# Nanobody contacts on a bacterial thioesterase

This site on a bacterial thioesterase posed a mixed chemical problem: acidic side chains lay beside exposed aromatic ones. Carboxylates are costly to take out of water without a polar partner, whereas aromatic rings generally benefit from burial, and a binder had to accommodate both.

Target sequence: MPLVWGWCYNVYMTFEVINNPEFLRHSGFTQSEFKQLDALYLRAAAAKVLNYRSVECDFDEGVVSYTYHIAETQPPYLRFVISKTGPRTIMYELFQAKKGRIAKSGVFSRVVQRLQEEIEQLL

Starting nanobody: EVQLVESGGGLVQAGGSLRLFCAASGFTLSTAFTAWLRQAPGKRREWVAMITRRGRKEYADSVKDRFTISRDNAKNTVSLQMNSLKPEDTAIYFCAARIKIPSPQNPFTRHWGQGTQVTVSS

In silico complex, binder last:
């Protein structure tokens, strides 16, 4: 991994936070959700259109996000947000840098479908 | 300017204890997610412990029951009490913070300290 130390350094920090089993269990991502979001990142990174990702967990607010960046030094291009809005209520939102919120649904697959469409437009 | 400065590292015998401190300036730690991470020579940086803005604490499995994270809001410091130290705890320990900002598209800034060396000898 020496060629990608800068890349791995930032992905490593995000990845270590996500790969701690106790942290992931409390993050608000299911393993299936994380795998789907991460798979879309890996497609975009292989095509070199989105080259950095970040995962942020806000345990106090019940919010977790997965962000996609054109480059490490750039603000988020796409931000996928999972929020616990009540005891059994989860909301999914997608934000795009120029358009703002472009999807909101209580159904994960609907919001991730829009994310996939946005990424495919870059490919 | 946001700064984090670690202290309290040093040389200690296996089974001993150390307390690390992280002093924050330029922001209030109660408004930030704060974590301790460590990196041993030739190894990847790993997460050790964290404390949320509201005081929730989590620990890596390898340090659970031996390490305790705490925050002193009056002194604006975070500390890591390390008990029953083992040679495998030898590493540079880093304090890190994520500060929430009013930006819906990019709601956090992230900051690191310089690190403090902990060496545990047998």
């Amino acid at each position: 991994m020496p060629l990608v130390w800068g890349w791995c350094y930032n992905v490593y920090m995000t990845f270590e936070v996500i790969n701690n089993p106790e942290f992931l269990r409390h993050s608000g991502f299911t393993q299936s959700e994380f795998k789907q979001l991460d798979a879309l990142y890996l497609r975009a990174a292989a095509a070199k259109v989105l080259n950095y990702r970040s995962v942020e967990c806000d345990f106090d607010e019940g919010v977790v996000s997965y962000t996609y960046h054109i480059a490490e030094t750039q603000p988020p291009y796409l931000r996928f947000v999972i929020s616990k809005t009540g005891p059994r209520t989860i909301m999914y939102e997608l934000f795009q840098a120029k358009k703002g919120r472009i999807a909101k649904s209580g159904v994960f697959s609907r919001v991730v479908q829009r994310l996939q469409e946005e990424i495919e437009q870059l490919l | 300017e946001v700064q984090l400065v670690e202290s309290g590292g040093g040389l200690v015998q296996a089974g001993g204890s150390l307390r690390l401190f992280c002093a924050a300036s330029g922001f209030t730690l109660s408004t930030a997610f704060t974590a301790w991470l460590r990196q041993a020579p030739g190894k990847r940086r790993e997460w050790v412990a964290m404390i949320t803005r509201r005081g929730r604490k989590e620990y890596a499995d390898s340090v659970k029951d031996r390490f305790t994270i705490s925050r002193d809001n009056a002194k604006n410091t975070v500390s890591l009490q390390m008990n029953s130290l083992k040679p495998e705890d030898t590493a540079i320990y880093f304090c890190a913070a994520r500060i929430k900002i009013p930006s819906p598209q990019n709601p956090f800034t992230r900051h690191w300290g310089q690190g403090t060396q902990v060496t545990v000898s047998s």

All structures and effects on binding described here were computed by a prediction model, and none was measured in a laboratory. Each candidate was made from the incumbent, the best design up to that point, and compared with it. Numbering runs sequentially along each chain and follows no antibody scheme.

## The CDR3 loop

The first candidate combined P104Q, Q105V and R110S, which together were predicted to weaken the interaction. In the starting CDR3, the backbone of P104 hydrogen-bonded to target R79, Q105 rested against target A97, and R110 formed a salt bridge with target E56. The candidate could not be placed reliably on the target, and the loss could not be assigned to any single change. The starting design remained the incumbent.

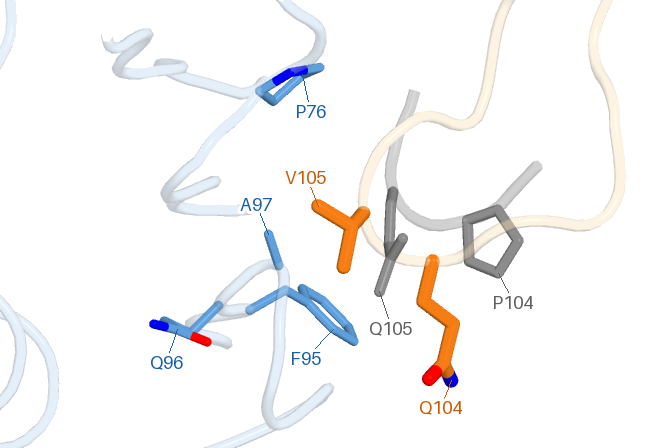
Binder changes Q105V and P104Q near target P76, F95, Q96 and A97, with old side chains in gray, new ones in orange and target residues in blue. The close-ups each come from a single predicted structure, whose polar contacts are dashed; the text follows the consensus of the predictions, so the two can differ.

The binder with Q105F was expected to bind less avidly than the incumbent, and was dropped. A rigid aromatic ring replaced the flexible glutamine beside target A97. The ring may have been too bulky, but there was no dependable model of the complex to confirm this.

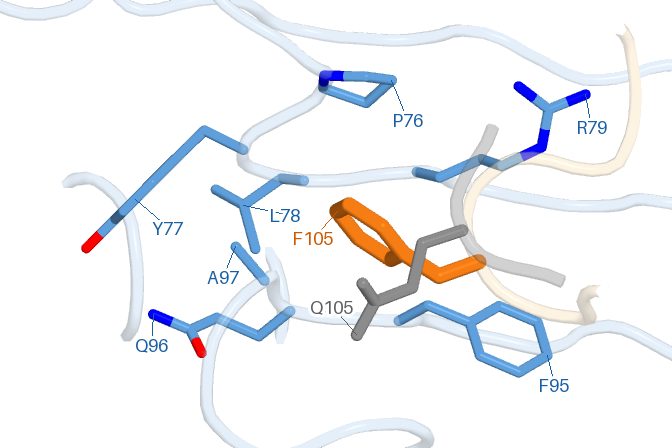
Binder change Q105F with target P76, R79, F95 and A97.

## CDR2 and CDR3 at the target's loops and strands

With R54S in CDR2, the modelled complex seemed just as tightly bound, and the incumbent stayed. The arginine had lain against target D60, bonded to it through the backbone, and formed a salt bridge with target E61. Serine lost the bridge but kept the backbone bond and made its own hydrogen bond to D60. The binder also shifted, pairing its R53 with target D60 and bringing its R44 and W112 against target F15 and V11, respectively. These gains may have offset the loss.

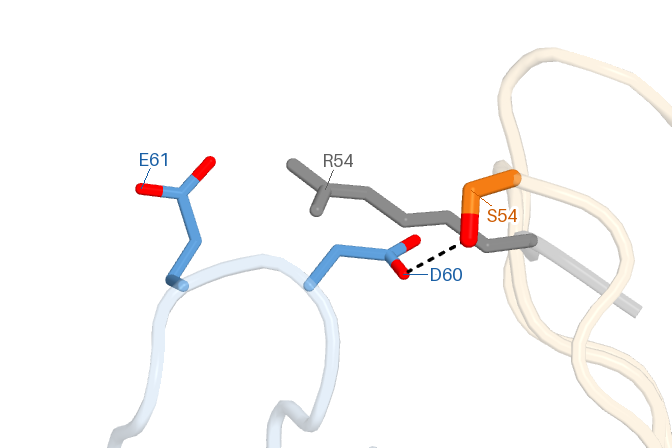
Binder change R54S beside target D60 and E61.

The candidate carrying R54D was classed by the prediction as affinity-lowering and was set aside. No trustworthy binding arrangement emerged. Since neutral serine had been tolerated, losing arginine was an unlikely cause by itself. More plausibly, the new carboxylate was repelled by target D60 and E61.

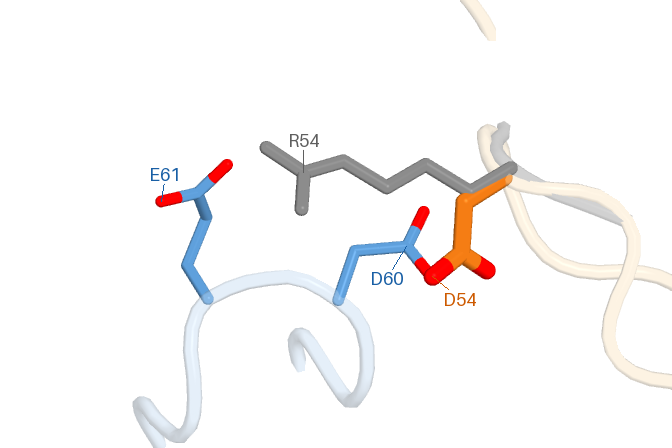
Binder change R54D, laid onto the earlier design's pose, beside target D60 and E61.

Relative to the incumbent, P104Q alone probably bound worse, according to the model, and it was not kept. The CDR3 proline's backbone had bonded to target R79, but the glutamine's contacts were too uncertain to read. Proline restricts backbone motion, so it may have held the loop in a shape suited to that bond.

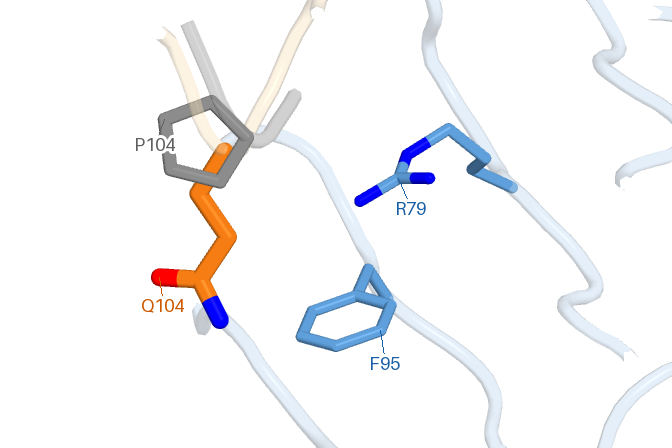
Binder change P104Q with target R79 and F95.

The predicted effect of T52N was to weaken the interaction, so threonine stayed. This CDR2 residue had nestled against target F59 and D60 while hydrogen-bonding to D60. Asparagine can also form hydrogen bonds, but it reaches farther and lacks a methyl group. A poorer fit was a reasonable inference, although the model found no convincing placement for the candidate.

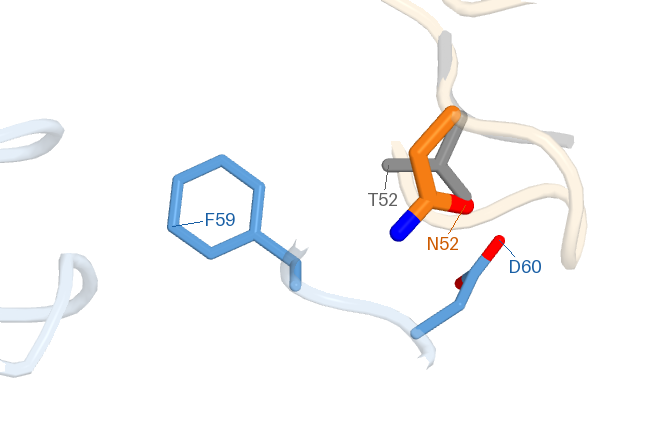
Binder change T52N, superimposed on the earlier design's pose, with target F59 and D60.

With T52V, the binder was expected to hold the target less avidly than the incumbent did, and this change was also discarded. Its position on the target was again uncertain. Valine has nearly the shape of threonine but no hydroxyl to offer target D60. Together, the two replacements suggested that this position needed both a compact shape and a well-placed hydrogen-bonding group.

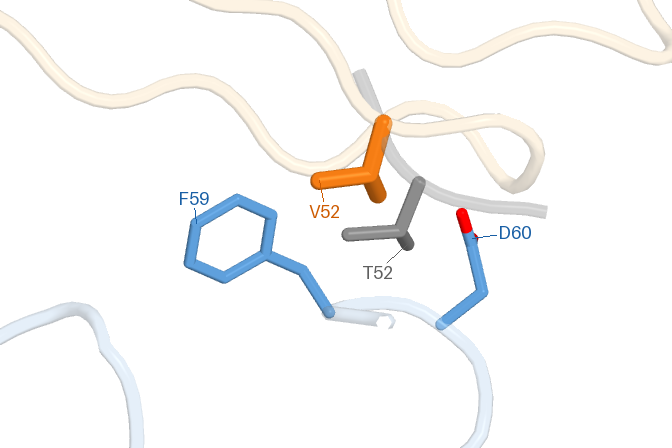
Binder change T52V with target F59 and D60.

With E58F in CDR2, the computed complex seemed more tightly bound, and this candidate became the incumbent. The glutamate had only grazed target H26, whereas phenylalanine settled against target F59. As the binder shifted, its F33 met target D58 and its R56 hydrogen-bonded to the backbone of target F59, while its R45 lost a backbone bond to target Y12. Covering an aromatic surface probably helped, as might removing a negative charge from the approach to an acidic site.

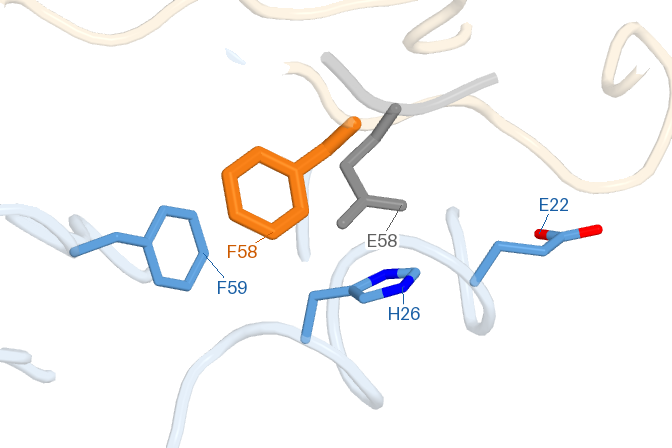
Binder change E58F with target E22, H26 and F59.

## CDR1 and CDR3 along the acidic strand

K100R, made on the E58F incumbent, was classed as affinity-preserving in the prediction and was not adopted. At this CDR3 position, lysine and arginine each formed a salt bridge with target D58. The binder moved and its W47 lost contact with target N20, with no evident net cost. Either positive side chain appeared to serve.

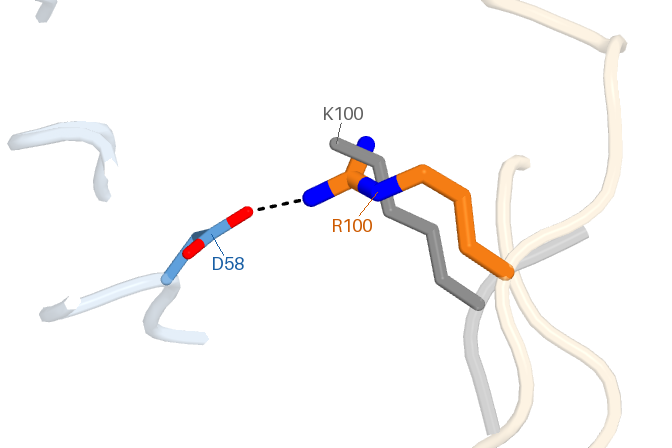
Binder change K100R beside target D58.

Relative to the incumbent, F33D in CDR1 was predicted to bind better, and it was carried forward with E58F. The phenylalanine had leaned on target D58. Aspartate instead touched target F15 and sat near the like charges of target D58 and D60, so its own contacts did not readily explain the gain.

The benefit may have come from a repositioning allowed by the smaller side chain. Binder R98 gained a hydrogen bond to the backbone of target C57, binder Q105 reached target F95, and binder F108 met target D58. In exchange, binder R54 lost its salt bridge to target E61, and binder N106 moved off target P75.

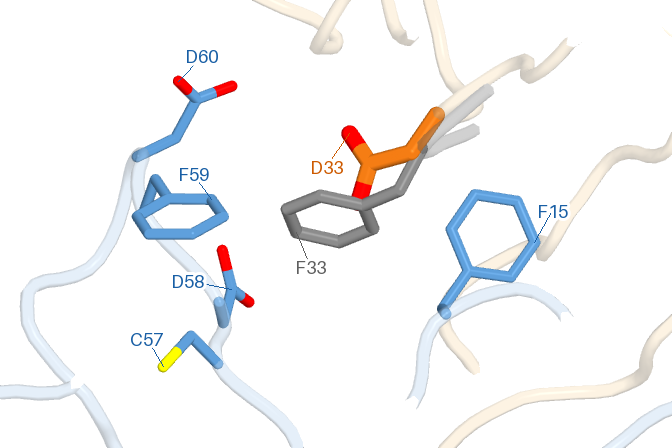
Binder change F33D with target F15, C57, D58, F59 and D60.

The main point about R98E was that it greatly weakened the predicted interaction, leaving the incumbent in place. The CDR3 arginine had lain against target F15, formed a salt bridge with target E56 and hydrogen-bonded to the backbone of target C57. Glutamate kept the F15 contact but lost those polar interactions and put a negative charge near E56. Turning attraction into repulsion was the likely cause. The shifted binder also lost the contact between its F108 and target D58, and new salt bridges elsewhere, to target E61 and R25, did not compensate.

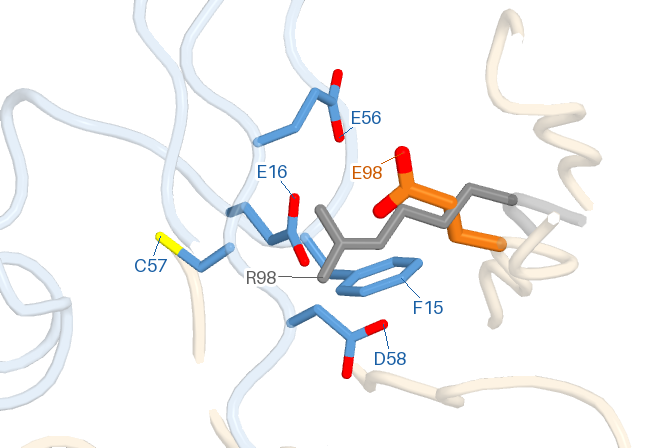
Binder change R98E with target F15, E16, E56, C57 and D58.

The binder with R110I was expected to bind less avidly than the incumbent and was not retained. Isoleucine found a nonpolar contact with target M13 but gave up the arginine's salt bridge to target E56. As at binder position 98, a positive partner for E56 seemed to matter more than nonpolar contact alone.

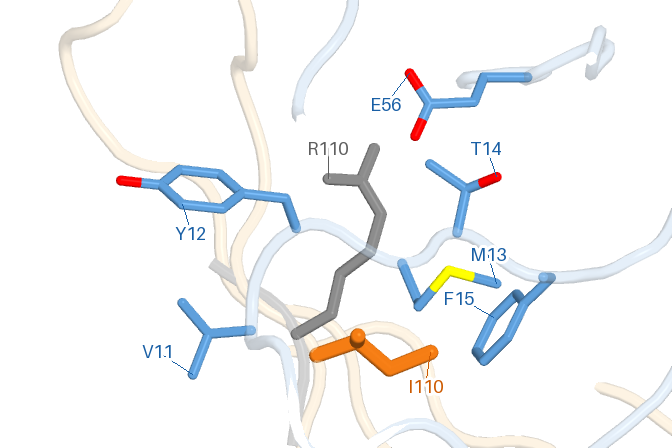
Binder change R110I with target V11, M13, T14 and E56.

With D33I, the modelled complex seemed as tightly bound as before, so aspartate stayed. Isoleucine rested against target D58 instead of F15 and removed the closeness of like charges. The shifted binder gained contacts, including a salt bridge from its R44 to target E16, but lost others, including those from its R53 to target D60 and its R98 to the backbone of target C57. Similar results from such different residues suggested that the earlier gain at position 33 owed more to removing phenylalanine than to adding a charge.

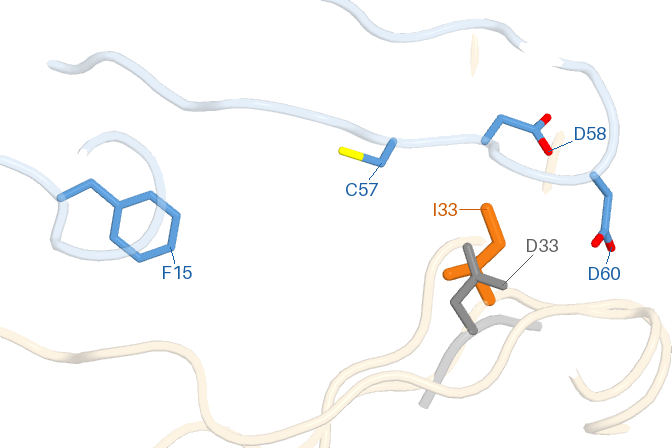
Binder change D33I with target F15, C57, D58 and D60.

## The CDR2 face and the CDR3 tip

R54S, now made on the incumbent carrying F33D and E58F, was computed to be affinity-preserving and was not taken up. Here the arginine already lacked its bridge to target E61 and engaged target D60. Serine kept the backbone bond to D60 and hydrogen-bonded to it as well, while binder K100 picked up a salt bridge with E61. Position 54 thus appeared not to need a positive charge in either background.

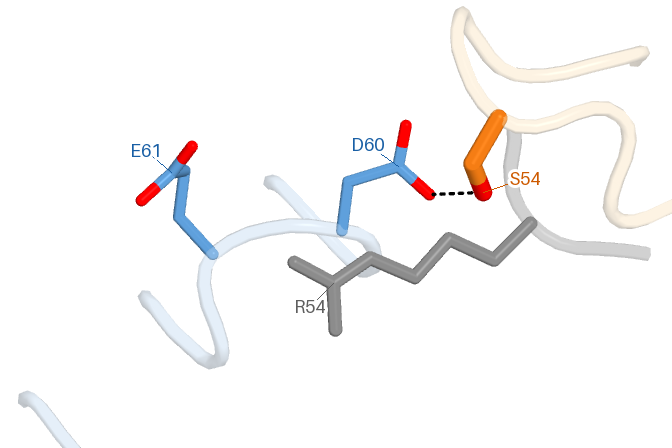
Binder change R54S with target D60 and E61.

Relative to the incumbent, the candidate combining F58V, Y59K and Q105L was predicted to bind better, and it took over. In CDR2, F58 had by now been touching target E22, F23, H26 and F59, and the smaller valine retained H26 and F59. Binder position 59 stayed marginal, with tyrosine brushing target E22 and lysine brushing target H26. In CDR3, glutamine had contacted target F95, while leucine fitted against target P76, F95 and A97.

The binder shifted as well: its L37 met target F15, its R45 bonded to the backbone of target T14, and its R54 regained the bridge to target E61, though its R53 lost the one to target D60. Leucine's broader nonpolar contact was a plausible contributor, but none of the three changes was tested alone, so none could be credited.

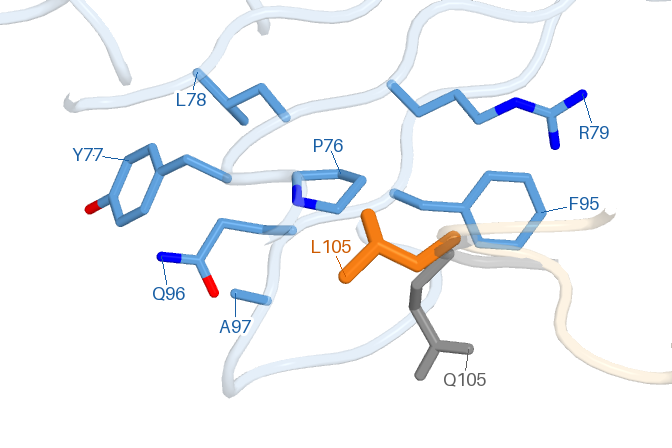
Binder change Q105L with target P76, R79, F95 and A97.

## The whole interface

That candidate was the best overall. It differed from the start by F33D, E58V, Y59K and Q105L, had a confidently modelled interface, and was predicted to bind far better than the starting nanobody.

Final nanobody: EVQLVESGGGLVQAGGSLRLFCAASGFTLSTADTAWLRQAPGKRREWVAMITRRGRKVKADSVKDRFTISRDNAKNTVSLQMNSLKPEDTAIYFCAARIKIPSPLNPFTRHWGQGTQVTVSS

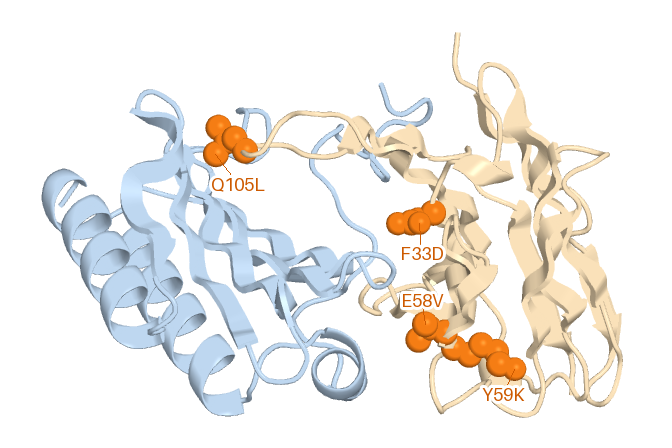
The final complex, with the target in pale blue, the binder in pale orange and side chains that differ from the start as orange spheres.

The predictions favored positive side chains facing the target's acidic stretch: binder R98 and R110 at target E56, and lysine or arginine at binder position 100 near target D58. Binder R53 also paired with target D58 and E61, though it was never varied. Beside target D60, they favored threonine at binder position 52 and accepted arginine or serine at 54.

Elsewhere, they favored a hydrophobic residue at binder position 58 against target F59, something smaller than phenylalanine at binder position 33, and proline at 104. Leucine at binder position 105 suited the patch around target F95, with support only from a combined change. The binder changes to avoid, by these predictions, were an acidic residue at 54 or especially 98, isoleucine in place of R110, asparagine or valine at 52, glutamine at 104 and phenylalanine at 105.